Scientist: The target is a DUF4258 domain-containing protein from Microbacteriaceae: MRKLAAQNRADYREHDPVRSAAHERALDTIRDGTAQRAIRAGNIPAYLTSVPIAGRPDDIIVWELIHEPEGDRAIILWLGPLDPL
The starting nanobody, numbered sequentially rather than by an antibody scheme, is: QVQLVESGGGLVQAGGSLRLSCAASERIFNYFAMGWFRQAPGKEREFVAAIIIRADYTDYADSVKGRFTISRDNNKNTISLQMNSLKPEDTAVYYCAALRLGGSLEIDDDDWHWGQGTQVTVSS

Predicted complex (target, then binder):
């Protein structure tokens, strides 16, 4: 997990339990290979996963799938609001 | 509506450098990704470099890796492409592109916005 994603995840865990719980559910789906994959952004090697939050706009998780001989790995690049502003 | 304006193109000798800029009409944090593509005469448009704006995550075509650097400037609402060690093969029209996400996570061709292009010519 990249530094900015880890910082946001930790902040939500401390200050926003509803958002934190939604993100942990979405991260679990990425780990177990069941995550919704949005279309790859053109030639950018990244996937989007929706984070539904009750009563709020969806957040997103941006992640990269790395193909390795021992199996696929997911790297979380960024997570947070779809509209950050 | 999104408008992208490229600048910084021109004529340069092989081994030289150029810096392209792309100005956006809205804050670049509204975009999921921005990037550069290029098209030489008689060839298909090809990927050059991209940045996932929120993650500050960059990727490059193999042909430019180590020579080109994409960057963002949030204060100016721009991305840039620093092009070093230019070769005649880099001669093309360079297009800025931006991918905006609305309320849907699906990405299709209508979600991409394109600039008008700037000519880069590298002489031997």
């Amino acid at each position: 997990m990249r530094k900015l994603a880890a910082q946001n995840r930790a902040d939500y865990r401390e200050h926003d339990p509803v958002r934190s719980a939604a993100h942990e559910r979405a991260l679990d789906t990425i780990r177990d290979g069941t995550a919704q994959r949005a279309i790859r952004a053109g030639n950018i090697p990244a996937y989007l996963t929706s984070v539904p939050i009750a009563g709020r706009p969806d957040d997103i998780i941006v992640w990269e799938l790395i193909h390795e001989p021992e199996g696929d790995r997911a790297i979380i690049l960024w997570l947070g609001p779809l509209d950050p502003l | 509506q999104v408008q992208l304006v490229e600048s910084g193109g021109g004529l340069v000798q092989a081994g030289g450098s150029l810096r392209l800029s792309c100005a956006a009409s809205e804050r670049i944090f509204n975009y999921f990704a921005m990037g550069w593509f290029r098209q030489a005469p008689g060839k298909e448009r090809e990927f050059v470099a991209a940045i996932i704006i929120r993650a500050d995550y960059t990727d490059y075509a193999d042909s430019v890796k180590g020579r080109f650097t994409i960057s963002r400037d949030n204060n100016k609402n721009t991305i840039s492409l620093q092009m070093n060690s230019l070769k005649p093969e880099d001669t093309a029209v360079y297009y800025c592109a931006a991918l905006r996400l609305g309320g849907s996570l699906e990405i299709d061709d209508d979600d991409w916005h394109w600039g008008q292009g700037t000519q880069v010519t590298v002489s031997s």
Where does it sit?

Colleague: On target strands bearing Leu48, Val62, Glu64, Leu77 and Trp78, and on loops around Ile44 and Leu82. The structures are models, and every effect on binding is an estimate untested by experiment.

Scientist: Say whether the first round, F32M/A55P, raises binding.

Colleague: It doesn't; predicted binding falls, and no reliable pose emerges. CDR1's Phe32 rests against target Ala41, Leu48 and Val62, and CDR2's Ala55 against target Leu77 and Trp78. Losing the ring or constraining the backbone with proline could be responsible.

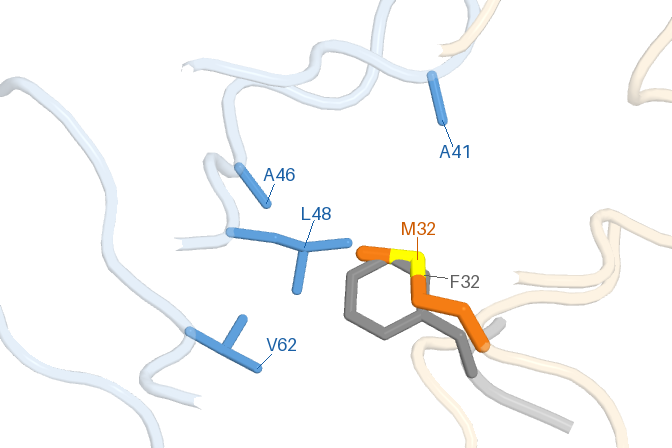
F32M near target Leu48 and Val62, with the old side chain gray, the new one orange and target residues blue. Here and below, any dashes link polar atoms that lie close in one sampled model; the text goes by what most predictions agree on, which may be fewer bonds.

Scientist: Assess whether Y57E/L99I/L105A damages binding.

Colleague: It doesn't; predicted binding is stable. In CDR2, Glu57 trades a hydrogen bond to target Glu64 for a salt bridge with target Arg2. In CDR3, Ile99 gains contact with target Ala41, while Ala105 only grazes target Ser50 and Ile60, which leucine covered. Gains and losses may cancel, and the start remains the running best.

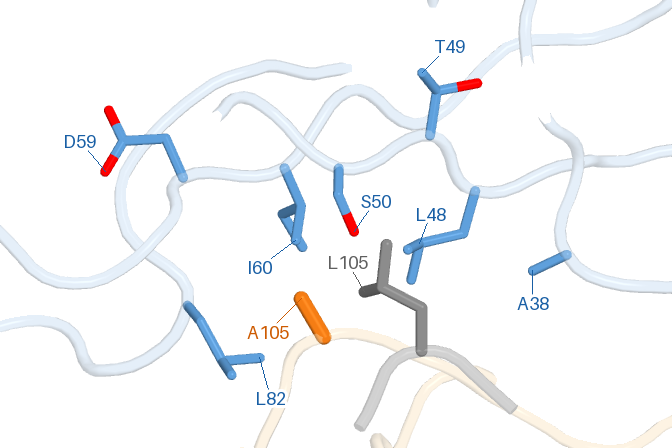
L105A near target Leu48, Ser50 and Ile60.

Scientist: Does F29Q/F32W/R54D/G103L gain or lose affinity?

Colleague: It loses predicted affinity, and its placement is uncertain. CDR2's Arg54 lies against target Trp78 and hydrogen-bonds to the backbone of target Pro81 and Leu82. Aspartate cannot donate those bonds, though the other changes may matter too.

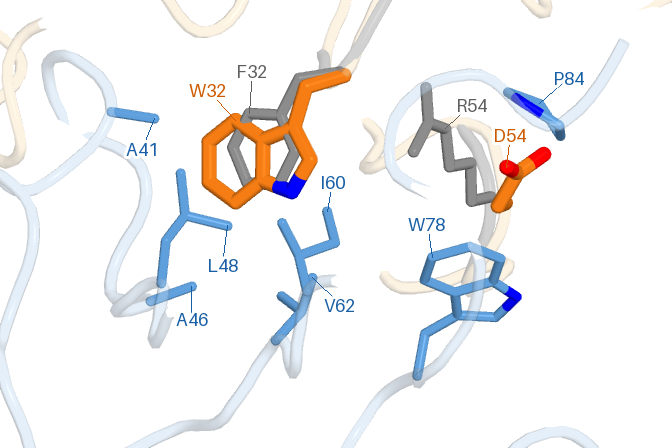
R54D and F32W overlaid on the earlier pose, near target Trp78 and Leu48.

Scientist: Evaluate R27F/Y57L/L105V/W112Y: better binder, worse, or equivalent?

Colleague: Worse, as modelled, with no dependable pose. Leu57 cannot hydrogen-bond to target Glu64, and Val105 has less reach toward target Ile60. Yet both positions changed without a net loss earlier, so the cause is unclear.

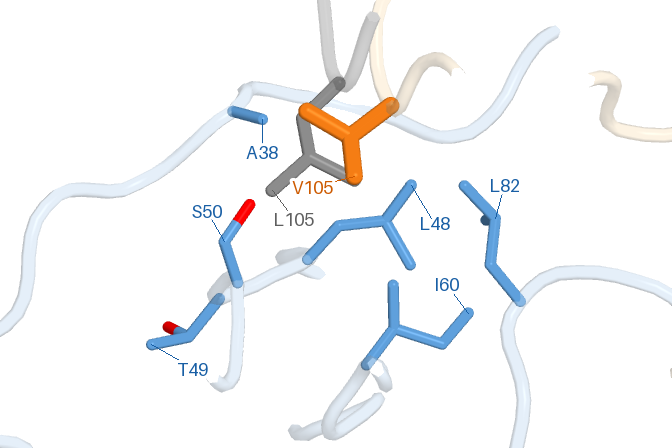
L105V near target Ser50 and Ile60.

Scientist: Does I52R/A55P/G103W/I107L undermine what the running best does well?

Colleague: Yes, predicted binding weakens and the pose is unresolved. CDR2's Ile52 touches target Ile44, and CDR3's Ile107 touches target Ile39 and Ala41. Charge or a new shape may disturb these nonpolar contacts, and Pro55 is again a suspect.

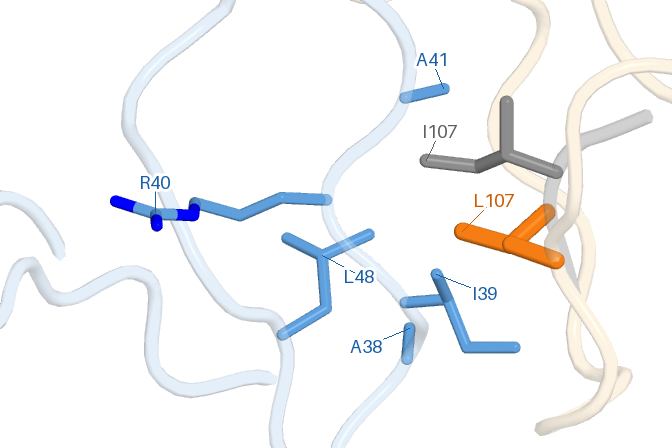
I107L near target Ile39 and Ala41.

Scientist: Tell me whether R54N/D59P/L99H/L105I affects binding.

Colleague: It seems to: predicted binding weakens, without a trustworthy pose. Asn54 may be too short to reach the target backbone, and proline could distort CDR2 where Asp59 meets target Pro45.

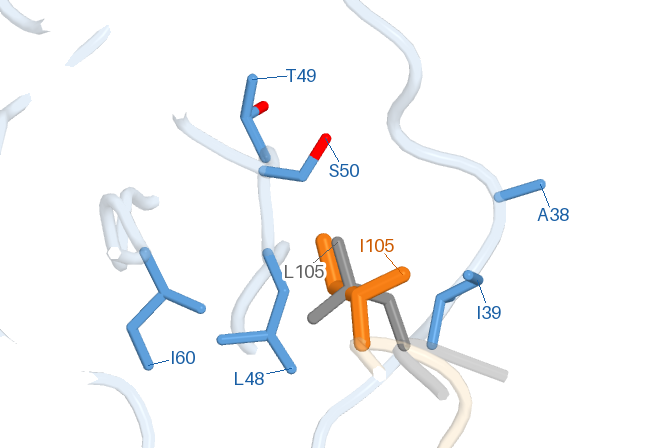
L105I near target Leu48, Ser50 and Ile60.

Scientist: Say whether A33S/A50D/D59Y/G103R raises binding.

Colleague: It does in the prediction, and becomes the running best. CDR1's Ser33 hydrogen-bonds to target Arg40, and CDR2's Asp50 forms a salt bridge with it, where both alanines only touched target Ile44. Tyr59 extends from target Pro45 to Ala46 and hydrogen-bonds to target Glu64. CDR3's Arg103 has no steady partner. Pairing the target's charged groups plausibly helps, but the credit is shared.

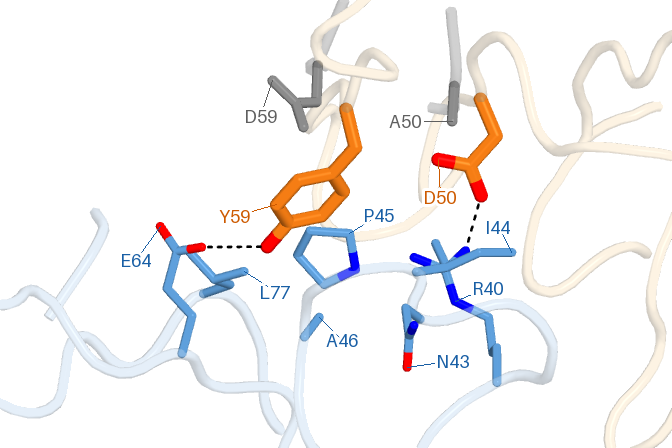
D59Y and A50D near target Arg40, Pro45 and Glu64.

Scientist: Assess whether I52F/R54L/D56E/Y57L damages binding.

Colleague: It does; predicted binding suffers badly, and no clear pose remains. The leucines cannot make Arg54's bonds to the target backbone or Tyr57's to target Glu64. Phe52 might also crowd target Arg40, which Ile52 now leans on.

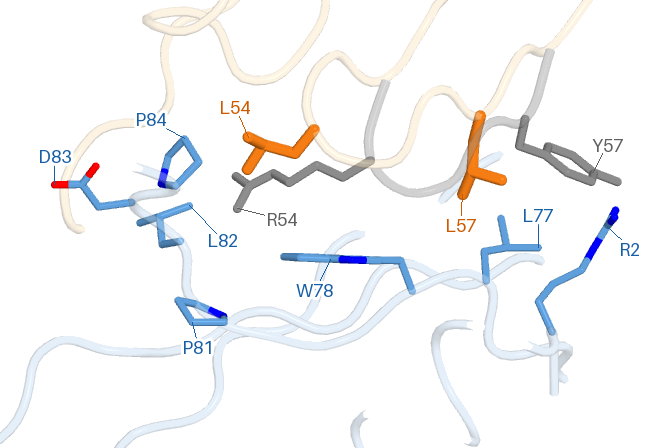
R54L and Y57L near target Leu77, Trp78 and Pro81.

Scientist: Does D56L/L105M/D108F gain or lose affinity?

Colleague: It loses predicted affinity. Met105 keeps target Leu48, Ser50 and Ile60 but gives up Ala38. Leu56 merely brushes target Leu4, and Phe108 finds no lasting contact. Two aspartates thus become hydrophobic for little apparent return, while the binder also loses contacts with target Ala46 and Arg40.

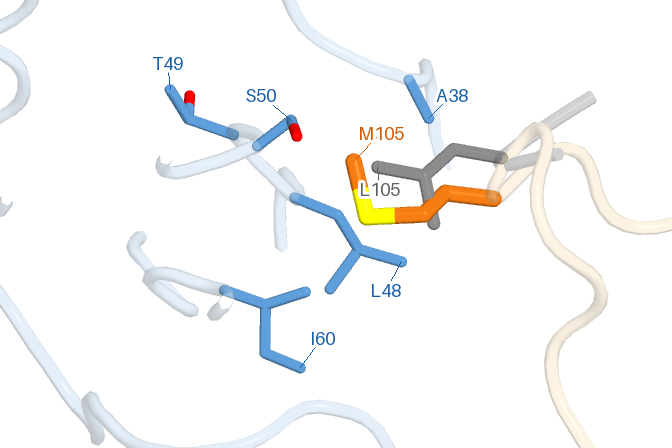
L105M near target Ala38, Leu48 and Ile60.

Scientist: Evaluate D56Y/Y59W/G102L/I107D: better, worse, or equivalent?

Colleague: Far worse, as computed, with no credible pose. Trp59 lacks the tyrosine hydroxyl suited to target Glu64. Ile107 now lies against target Arg40, and aspartate, despite its complementary charge, may not replace that nonpolar support.

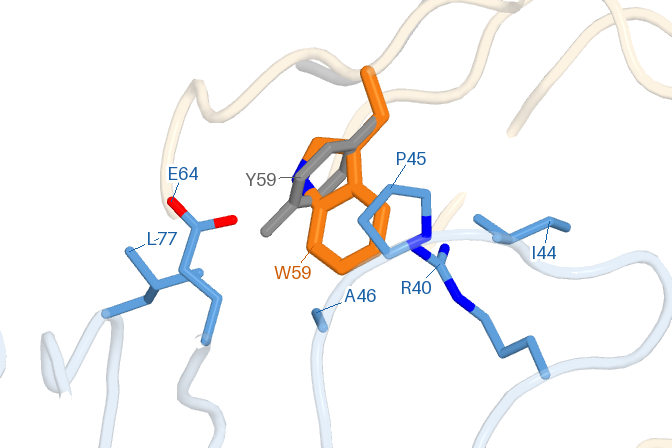
Y59W overlaid on the earlier pose, near target Pro45 and Glu64.

Scientist: Does Y31F/G102K/W112Y undermine the running best?

Colleague: No, it builds on it in the prediction, and all three changes carry forward. The contacts don't explain why. CDR1's residue 31 still has no steady partner, Lys102 skims target Leu82 as glycine did, and CDR3's Tyr112 touches target Ile44 less than tryptophan did.

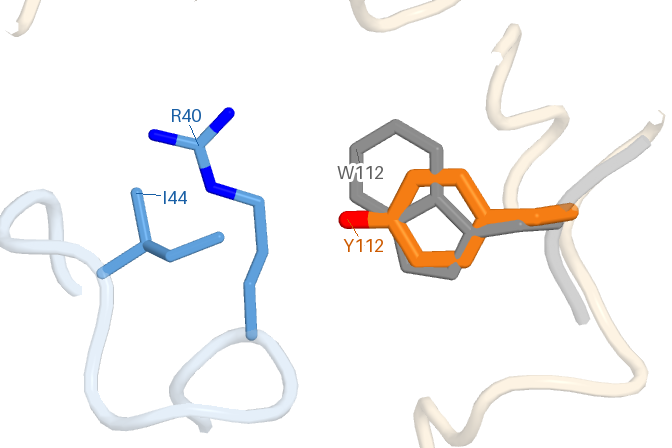
W112Y near target Arg40 and Ile44.

Scientist: Tell me whether R54W/A55E affects binding.

Colleague: It seems to: predicted binding weakens sharply, leaving the pose in doubt. Tryptophan probably cannot mimic Arg54's hydrogen bonding to the target backbone, and Glu55 puts charge where alanine fits against target Leu77 and Trp78.

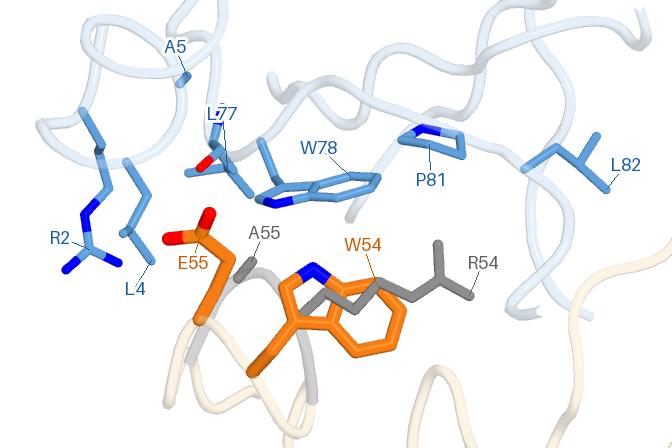
R54W and A55E overlaid on the earlier pose, near target Leu77, Trp78 and Pro81.

Scientist: Say whether S33N/D50N/Y57F/L101F raises binding.

Colleague: It doesn't; predicted binding drops steeply and the pose shifts. Both asparagines settle against target Ile44, and the salt bridge to target Arg40 disappears. Phe57 loses the hydrogen bond to target Glu64, while CDR3's Phe101 moves from target Leu48 to Ile60 and Leu82. The new nonpolar contacts apparently cannot repay the polar losses.

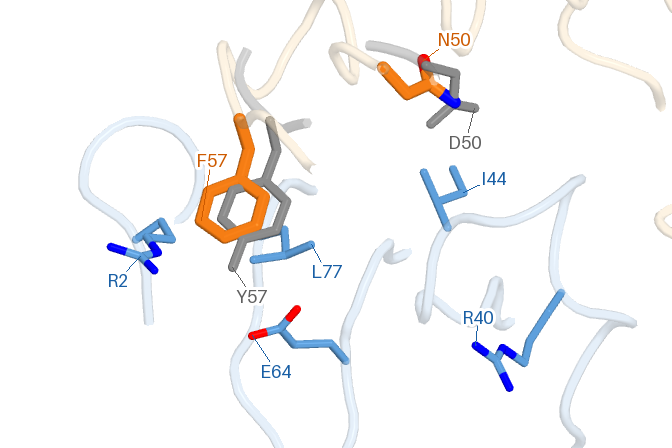
Y57F and D50N near target Arg40, Ile44 and Glu64.

Scientist: Assess whether D50A/Y57R/Y59D/D111N damages binding.

Colleague: It does, severely, in the model. Arg57 gains a salt bridge with target Glu64, but Ala50 loses the one with target Arg40. Asp59 leaves target Pro45, Ala46 and Glu64 for Ile44, and Asn111 stays out of steady contact. Reverting positions 50 and 59 plausibly outweighs the new bridge.

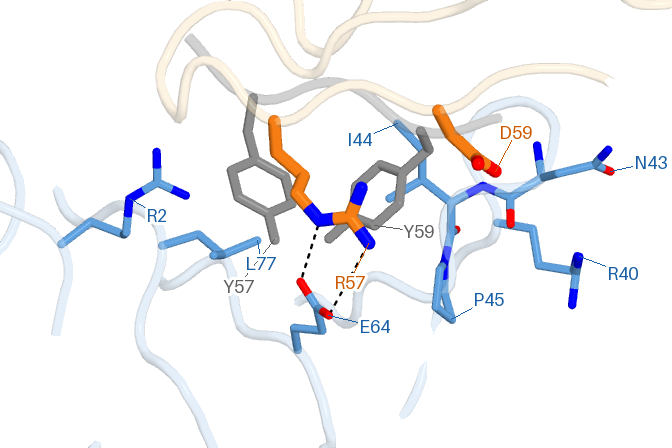
Y59D and Y57R near target Ile44, Pro45 and Glu64.

Scientist: Does L101R/R103Y/Y112D gain or lose affinity?

Colleague: It loses much of its predicted affinity and has no settled pose. In the running best, Leu101 contacts target Leu48, and Arg103 now forms a salt bridge with target Asp83. Charging the first and neutralizing the second could both hurt.

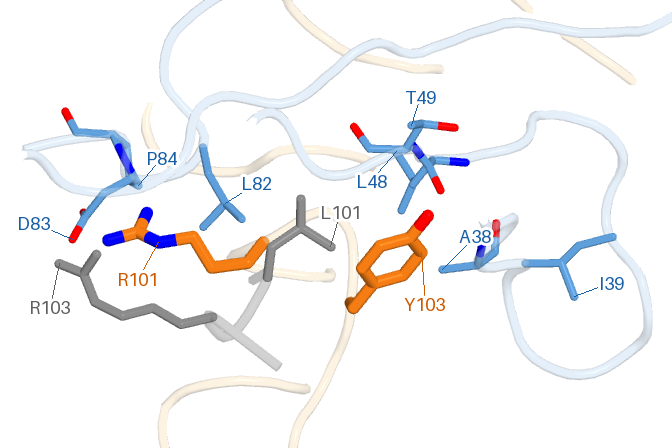
R103Y and L101R overlaid on the earlier pose, near target Leu48 and Asp83.

Scientist: Evaluate D50L/Y59I/R103Y: better, worse, or equivalent?

Colleague: Far worse by prediction, and the model cannot place it reliably. The changes remove the binder's salt-bridge partners for target Arg40 and Asp83 and one hydrogen-bond donor for target Glu64, so their separate costs are unknown.

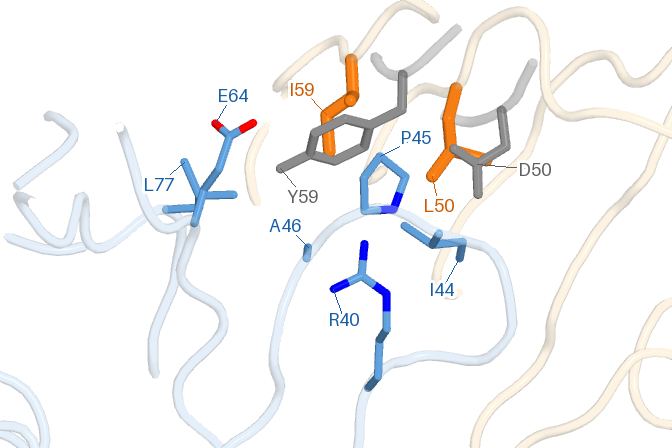
Y59I and D50L near target Arg40, Pro45 and Glu64.

Scientist: Does F29S/Y57K undermine the running best?

Colleague: No, predicted binding improves, and both changes are kept. Lys57 turns the hydrogen bond with target Glu64 into a salt bridge and still lies against target Leu77. Unlike Arg57 earlier, it has Asp50 and Tyr59 alongside. CDR1's Ser29 just grazes target Pro84, where phenylalanine had no steady contact, and may contribute too.

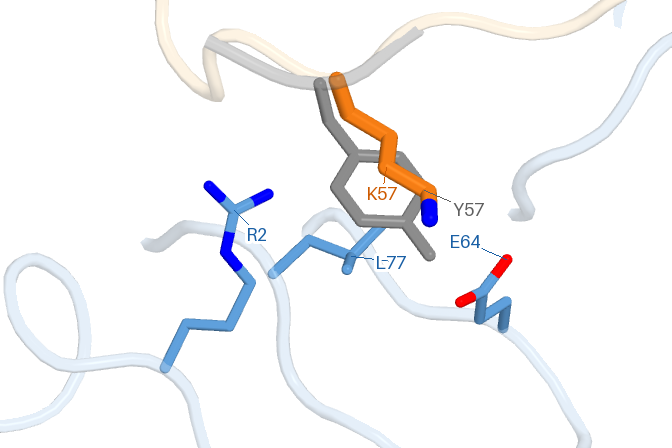
Y57K near target Glu64 and Leu77.

Scientist: Which design is best overall?

Colleague: That one, with a confidently modelled interface and far better predicted binding than the start. It combines A33S/A50D/D59Y/G103R, Y31F/G102K/W112Y and F29S/Y57K: QVQLVESGGGLVQAGGSLRLSCAASERISNFFSMGWFRQAPGKEREFVADIIIRADKTYYADSVKGRFTISRDNNKNTISLQMNSLKPEDTAVYYCAALRLKRSLEIDDDDYHWGQGTQVTVSS

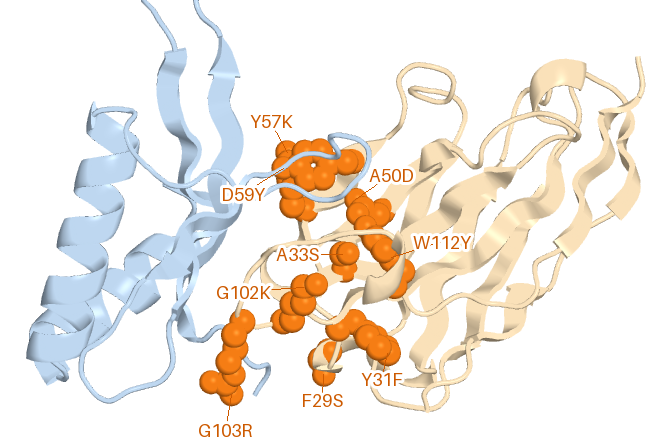
The final complex, with the target pale blue, the binder pale orange and changed side chains as orange spheres.

Scientist: So what does this target want from a binder?

Colleague: The predictions favor partners for two target charges. Arg40 takes an acid at binder position 50 and a small hydroxyl at 33, flanked by the binder's Ile52, Leu99 and Ile107. Glu64 takes lysine at binder position 57 and tyrosine at 59, whose ring also covers target Pro45 and Ala46.

They also favor keeping the binder's Arg54 for the target backbone at Pro81 and Leu82, and small Ala55 beside target Leu77. The binder's hydrophobic Phe32, Leu101 and Leu105 cover the patch around target Leu48, while framework Phe37 and Phe47 meet target Ile44.

Avoid replacing the binder's Phe32, Arg54 or Ala55, removing Asp50's charge, or swapping its polar contacts for hydrophobic bulk. Every such variant fares worse in the predictions, though always with other changes present, so these are patterns rather than isolated effects.